# Replacements in a minibinder against a bacterial MaoC-like protein

The target is a bacterial MaoC-like domain-containing protein.

Target sequence: MPSTTYSVGEVFTKTFEFNAQNVKQFAALAGDYSPLHHDEEFARNSRFGGLIVSGTHYSALMMGMVGSYLTERGTGLGLEFNFQFRRAVLANDQVTADWVIKKIEPASKLGGDLISLHGELRNSTGELCVMAESKSLVMPSERI

Starting binder: MDEAERLYKAMYKIFSKYAKENGLSMKMSGEKDDDGVITISIIFRFNDDDDDDDSAFAFSLFS

Predicted structure:
Amino acid sequence: MPSTTYSVGEVFTKTFEFNAQNVKQFAALAGDYSPLHHDEEFARNSRFGGLIVSGTHYSALMMGMVGSYLTERGTGLGLEFNFQFRRAVLANDQVTADWVIKKIEPASKLGGDLISLHGELRNSTGELCVMAESKSLVMPSERI
Amino acid sequence: MDEAERLYKAMYKIFSKYAKENGLSMKMSGEKDDDGVITISIIFRFNDDDDDDDSAFAFSLFS
């Protein structure tokens, strides 16, 4: 019998809202002091026209989605991530992130299954801002 | 300092802390293509070799 509780094609989605305050706070927490994330006047005069969300901010949100989803039915550990940052996200915008399970492989040596996911993050007008791939190990909820 | 390098350094700081807290080794690379797309790759591996402290620090910076 298959040991997995997940299926290829499962999709999970979350929407995130930004503002100048939370963008500045996260960038500072990540140690990213670029004025594009902190200085509203500097950012307004940039090619972006306003504060932009740091890449660490929305990549952390996307990784958190995977972690939260996979721990609902087991113990998950993120092993590989690839992020393509294709378009900036304005700090006054809203984004929708989707992950879809693309592949499930037994990983007997690791005591579980490897789950490969494809992720996309789009702004409020539907433009692709981040494309991601990830691989996580999921183990039964037993202590080792 | 260019935007991709700043992003790489910030992500490295966060993810190296994650790796340390979970007993994982980490490799990370970053690049920016001609269209301005920044790609960051992170690989974590189980740190099951306590005797591998002679391992070369192995990550790829924007190259």

Nothing here was measured: all structures and binding effects are computational predictions.

## A10D+F15L+Y18H+T39V

If A10D+F15L+Y18H+T39V enters the incumbent (the best design so far, here the starting binder), does predicted binding go down?

Yes, it drops. In the binder's first helix, Asp10 lands beside the target's like-charged Asp32, while Leu15 loses the contact Phe15 made with target Met63. Either could hurt, and the pose shifts.

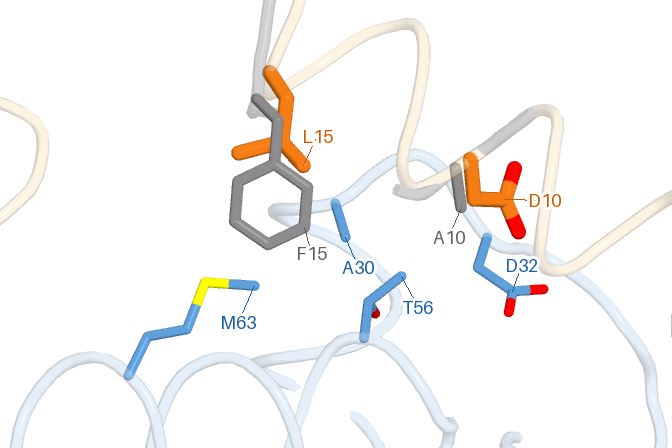
A10D and F15L near target Ala30, Asp32, Thr56 and Met63, with old side chains gray, new ones orange and target residues blue. The close-ups each come from a single predicted structure, whose polar contacts are dashed; the text goes by what most predictions agree on, which may be fewer bonds.

## L7V+F15I

Is L7V+F15I a predicted improvement or a regression?

A large regression. Binder Leu7 spans target Gly55 and Phe85, but the shorter valine reaches only Phe85. Ile15 loses target Met63. Both replacements stay hydrophobic, suggesting that reach and shape matter too.

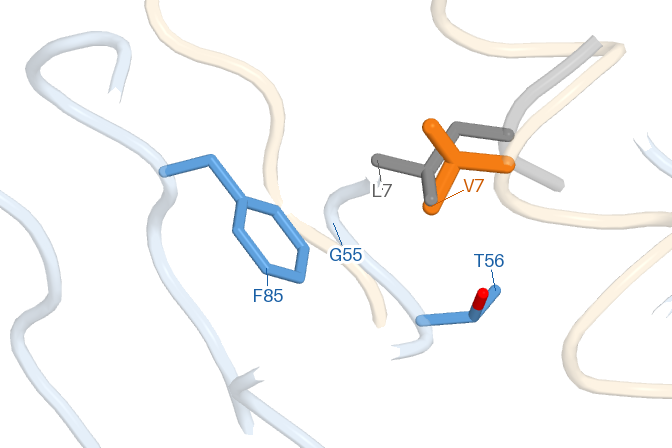
L7V with target Gly55, Thr56 and Phe85.

## L24V+V37L

Would the L24V+V37L variant be expected to lose grip?

Yes, its grip would loosen sharply. Shortening Leu24, on the binder's first strand, breaks its contact with target Leu77, and binder Phe46 leaves that residue too. Leu37 adds target Gln84 to its contact with Arg86, apparently too little compensation.

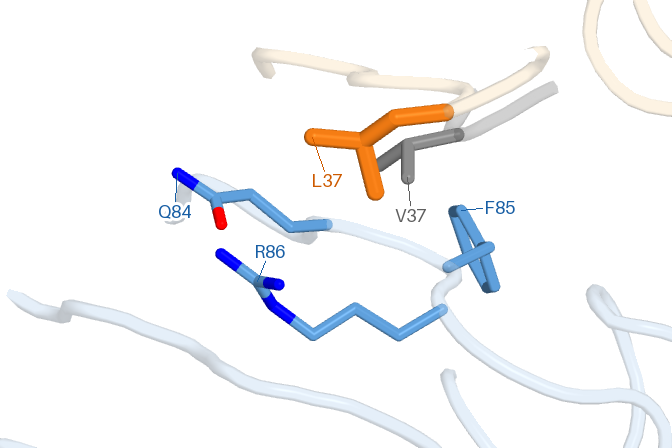
V37L with target Gln84, Phe85 and Arg86.

## K13E+I40E

Would K13E+I40E be predicted to bind any differently from the incumbent?

Yes, far more weakly. Binder position 13 has no stable contact before or after. Glu40, on the second strand, keeps isoleucine's backbone hydrogen bond to target Phe83 and still lies against Phe85. The contacts show no loss, but placing a carboxylate against an aromatic patch is probably costly.

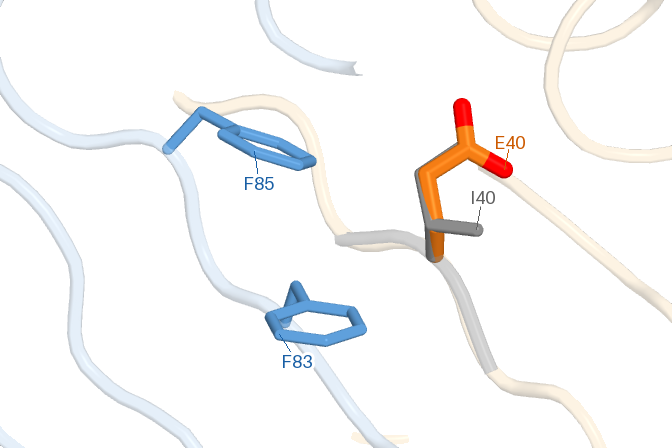
I40E with target Phe83 and Phe85.

## L7A+S41N

What is the predicted binding outcome of L7A+S41N?

A large reduction. Binder Ala7 gives up target Gly55 and Phe85 and only grazes Thr56, probably leaving a hydrophobic gap. Asn41 also loses the hydrogen bond that serine made to target Asn82.

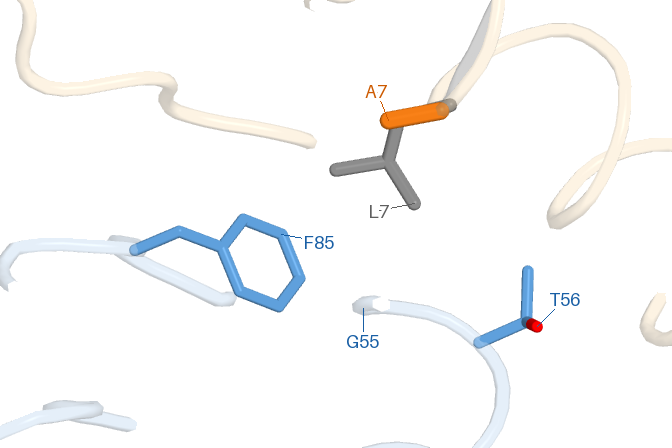
L7A with target Gly55, Thr56 and Phe85.

## I38V+I43K

With I38V+I43K, does predicted binding go down?

No, it goes up, and this becomes the incumbent. On the binder's second strand, Val38 retains isoleucine's backbone bond and packing with target Phe85. Lys43 lies against target Glu80, as isoleucine did, but offers an opposite charge that may help, although no salt bridge appears. Elsewhere, binder Glu3 gains a hydrogen bond to target Ser34 and touches Leu36, while nearing the like-charged Asp32.

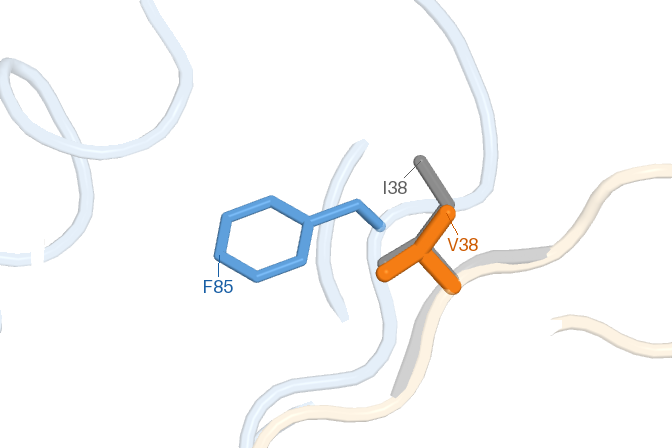
I38V with target Phe85.

## A10D+F44I

Does A10D+F44I improve on the incumbent's modelled binding or regress from it?

It regresses heavily. Binder Asp10 trades alanine's packing on target Ala30 and Thr56 for a probably repulsive approach to Asp32, and neighboring helix residues lose contacts. Ile44 keeps the backbone bond and packing with target Leu79 but lacks Phe44's reach to Phe81.

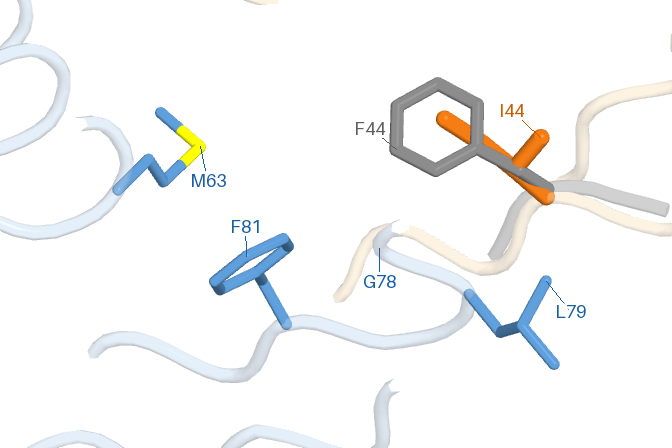
F44I with target Met63, Gly78, Leu79 and Phe81.

## A10S+S16G+V37I+D49P

Would A10S+S16G+V37I+D49P loosen the predicted grip?

No, it would tighten, and these replacements all carry forward. Binder Ser10 preserves alanine's fit against target Ala30 and Thr56 and adds a hydrogen bond to Thr56. Ile37 rests on target Arg86 as valine did, while positions 16 and 49 remain without stable contacts. The small, uncharged hydroxyl is a plausible contributor, though it is not tested alone.

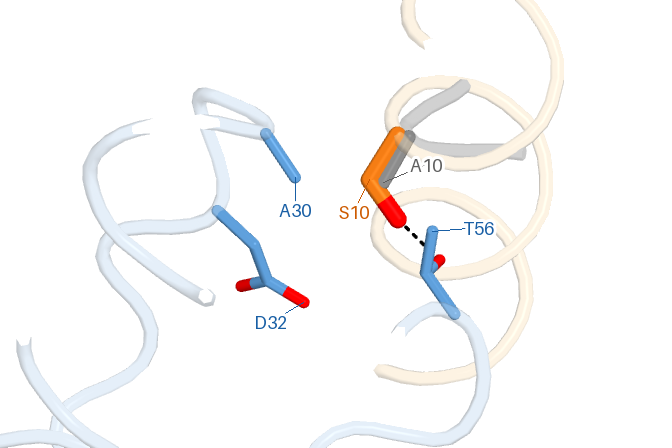
A10S with target Ala30, Asp32 and Thr56.

## L7M+F15I+T39M+F57M

Would L7M+F15I+T39M+F57M leave modelled binding any different?

Yes, much weaker. Binder Phe15 now covers target Ser59, Ala60 and Met63, whereas isoleucine keeps only Met63. Met7 and Met39 retain their predecessors' partners, and Met57 loses only a glancing touch on target Leu79. The pose shifts and binder Glu3 loses its contacts. Removing the broad ring at 15 may be part of the cause.

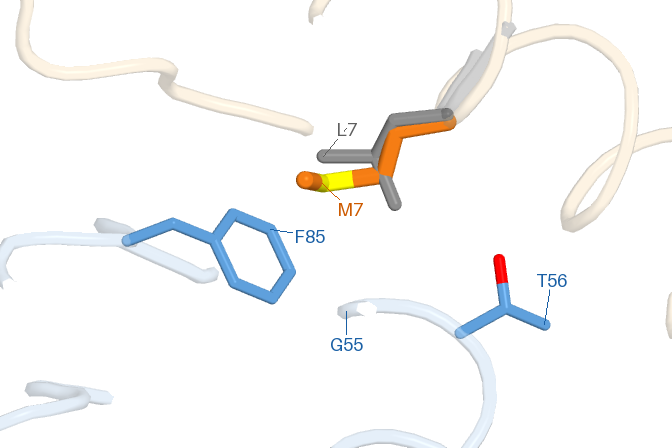
L7M with target Gly55, Thr56 and Phe85.

## M11E+I42Y+F44V+L61F

What does the prediction give for M11E+I42Y+F44V+L61F?

A severe reduction, with no reliable pose from which to read new contacts. In the incumbent, binder Met11 nestles against target Thr56, Phe83 and Phe85, Phe44 covers Met63, Leu79 and Phe81, and Ile42 pairs with the Phe81 backbone. Charging the first site, shrinking the second and enlarging the third could each disrupt this largely hydrophobic interface.

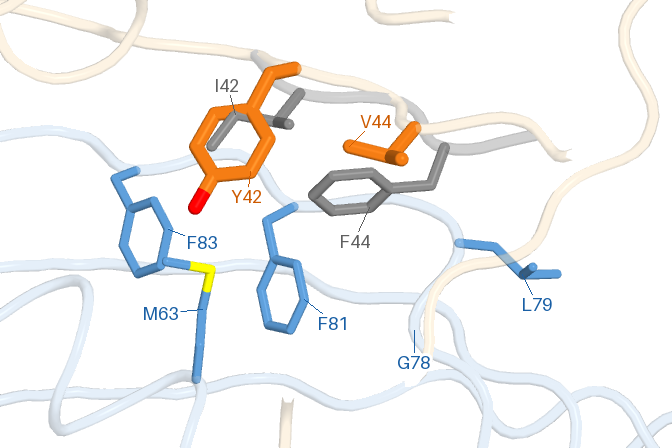
I42Y and F44V with target Met63, Leu79, Phe81 and Phe83.

## R6S+E31R+I37T+T39S

If R6S+E31R+I37T+T39S is introduced, is binding expected to fall?

Yes, steeply. Binder Ser6 only brushes target Ser34, where arginine packed. Thr37 leaves target Arg86 for Gln84, which Ser39 now scarcely reaches, and position 31 stays out of contact. The pose shifts, suggesting that the smaller side chains together give too little support.

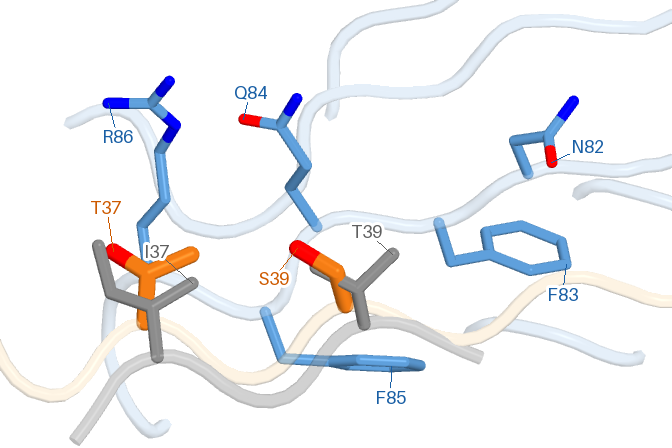
I37T and T39S with target Gln84, Phe85 and Arg86.

## R6N+T39Q+I42A+F46E

In computed binding, is R6N+T39Q+I42A+F46E an improvement or a regression?

A regression. Binder Glu46 loses phenylalanine's hydrophobic contact with target Leu77. Ala42 keeps its backbone bond, but the pose shifts and binder Phe44 leaves target Phe81. Asn6 trades target Ser34 for a hydrogen bond to Asp32, and Gln39 adds Asn82, yet these polar gains apparently cannot offset the lost packing.

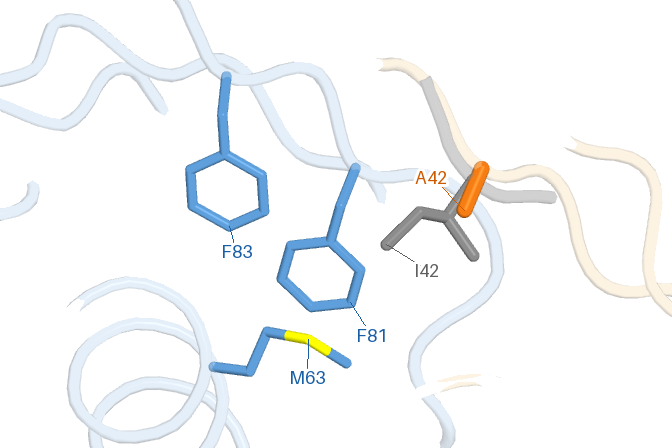
I42A with target Met63, Phe81 and Phe83.

## F15L+I42T+F44M+F46D

If F15L+I42T+F44M+F46D were made, would it be predicted to lose grip?

Yes, substantially. The binder's Leu15 loses target Ser59 and Ala60, Met44 loses Met63 and Phe81, and Asp46 loses Leu77. The backbone bonds at 42 and 44 survive, suggesting that strand pairing alone cannot replace aromatic packing.

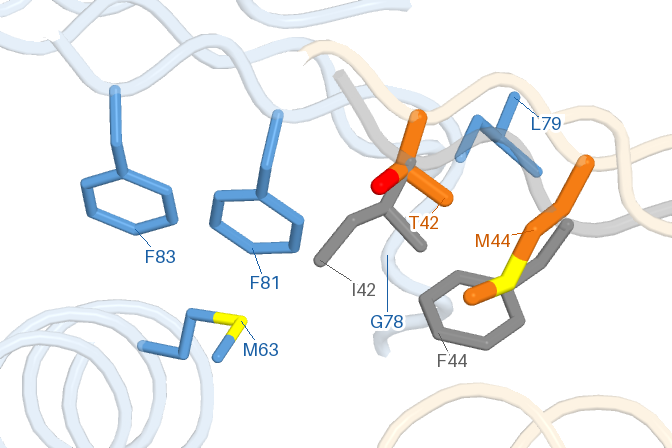
F44M and I42T with target Met63, Leu79, Phe81 and Phe83.

## R6K+L7F+L24V+I40V

Would R6K+L7F+L24V+I40V be expected to bind differently from the incumbent?

Yes, far more weakly, and the model cannot place it with confidence. Binder Leu7 and Ile40 share target Phe85 in the incumbent, so enlarging one and trimming the other may spoil the fit. Val24 may again fall short of target Leu77, but these are guesses.

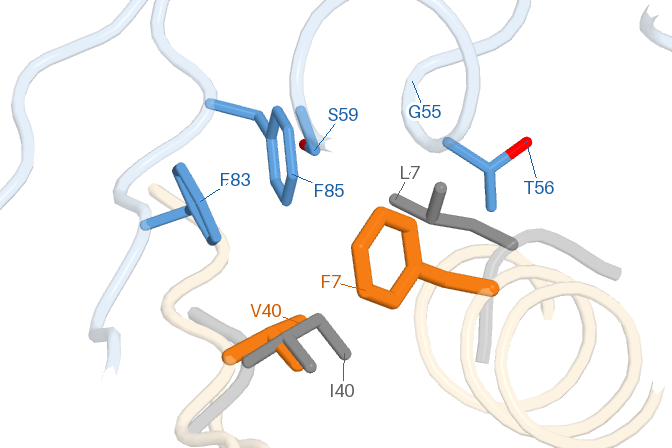
I40V and L7F with target Gly55, Thr56, Phe83 and Phe85.

## L7K+L24D+I42L+A58Q

How does L7K+L24D+I42L+A58Q affect predicted binding?

It causes a large reduction. Binder Lys7 loses target Gly55 and brings a charge toward Phe85, while Asp24 loses Leu77. The pose shifts. Leu42 gains packing on target Phe81 and Phe83, but any benefit seems outweighed by charging those hydrophobic positions.

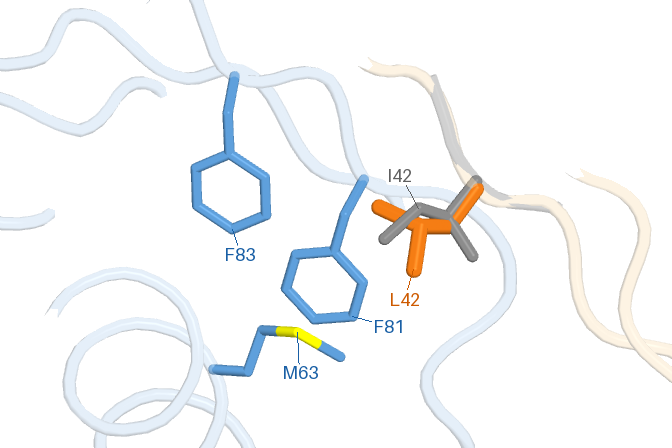
I42L with target Met63, Phe81 and Phe83.

## D34P+F57K+L61I+F62E

Does modelled binding go down with D34P+F57K+L61I+F62E?

No, it holds about steady, and the incumbent stays. Binder loop positions 34, 61 and 62 make no stable target contact in either design, and Phe57, in the second helix, only skims target Leu79. There is probably little here to lose.

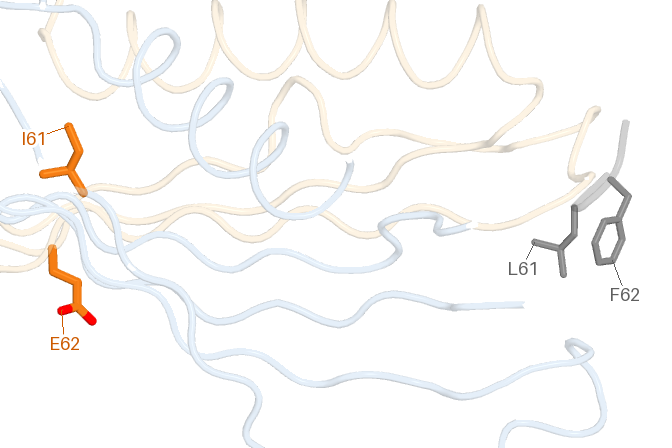
L61I and F62E, with the old binder laid onto the new pose and no target residue close enough to draw.

## S41N+L61I

Is S41N+L61I a predicted step forward or back?

Neither; it performs on par and is not kept. At binder position 41, serine's hydrogen bond to target Asn82 gives way to asparagine's bonds with Glu80 and the Phe81 backbone, apparently an even trade. Ile61 has no stable contact. This points to L7A as the likelier cause of the L7A+S41N loss, although the incumbent has since changed.

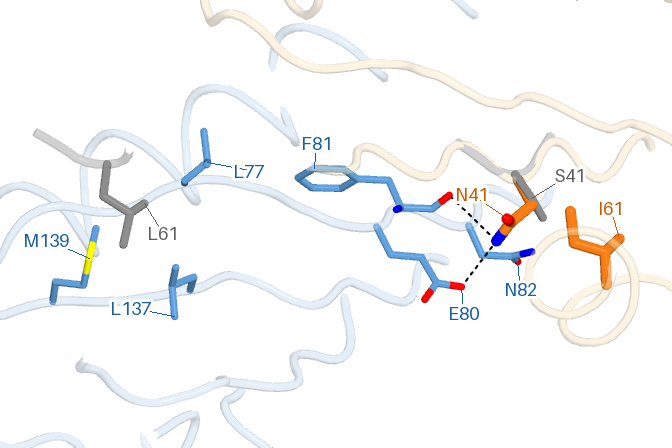
S41N and L61I with target Leu77, Glu80, Phe81 and Asn82.

## D34P+F62E

Would D34P+F62E weaken the expected grip?

No, it stays essentially the same, and so does the incumbent. Neither binder loop position engages the target steadily before or after, which probably explains the tolerance.

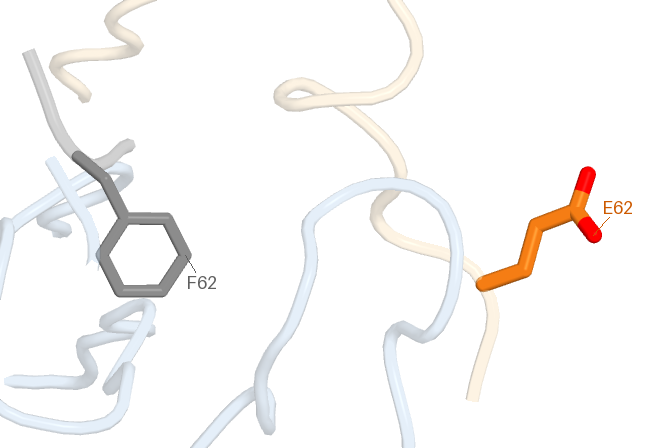
F62E, with the old binder laid onto the new pose and no target residue near enough to show.

## What this target wants

The best design carries I38V+I43K and A10S+S16G+V37I+D49P. It has a confidently modelled interface and is predicted to bind better than the start.

Final binder: MDEAERLYKSMYKIFGKYAKENGLSMKMSGEKDDDGIVTISIKFRFNDPDDDDDSAFAFSLFS

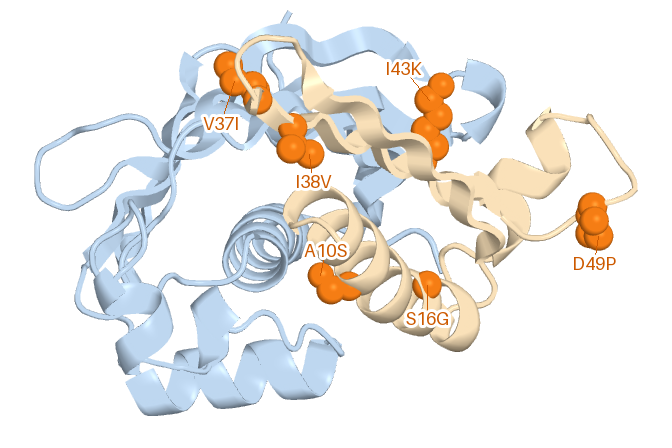
The final complex, with the target pale blue, the binder pale orange and side chains that differ from the start as orange spheres.

The predictions favor a binder strand whose positions 38, 40, 42 and 44 pair with the backbones of target Phe85, Phe83, Phe81 and Leu79, backed by well-fitted hydrophobic side chains. Since replacements come in groups, individual preferences are inferences.

On the binder, the favored set is Leu7, Met11 and Ile40 around target Phe85, the rings of Phe15 and Phe44 by target Met63, and Leu24 and Phe46 on target Leu77. Position 10 suits a small, uncharged residue such as serine, which can bond to target Thr56. Lysine at 43 suits target Glu80, and position 41 accepts serine or asparagine. Binder positions 34, 57, 61 and 62 appear permissive.

The predictions disfavor aspartate at binder position 10, charges at the hydrophobic sites, smaller replacements for the contacting phenylalanines, and shortening Leu7 or Leu24.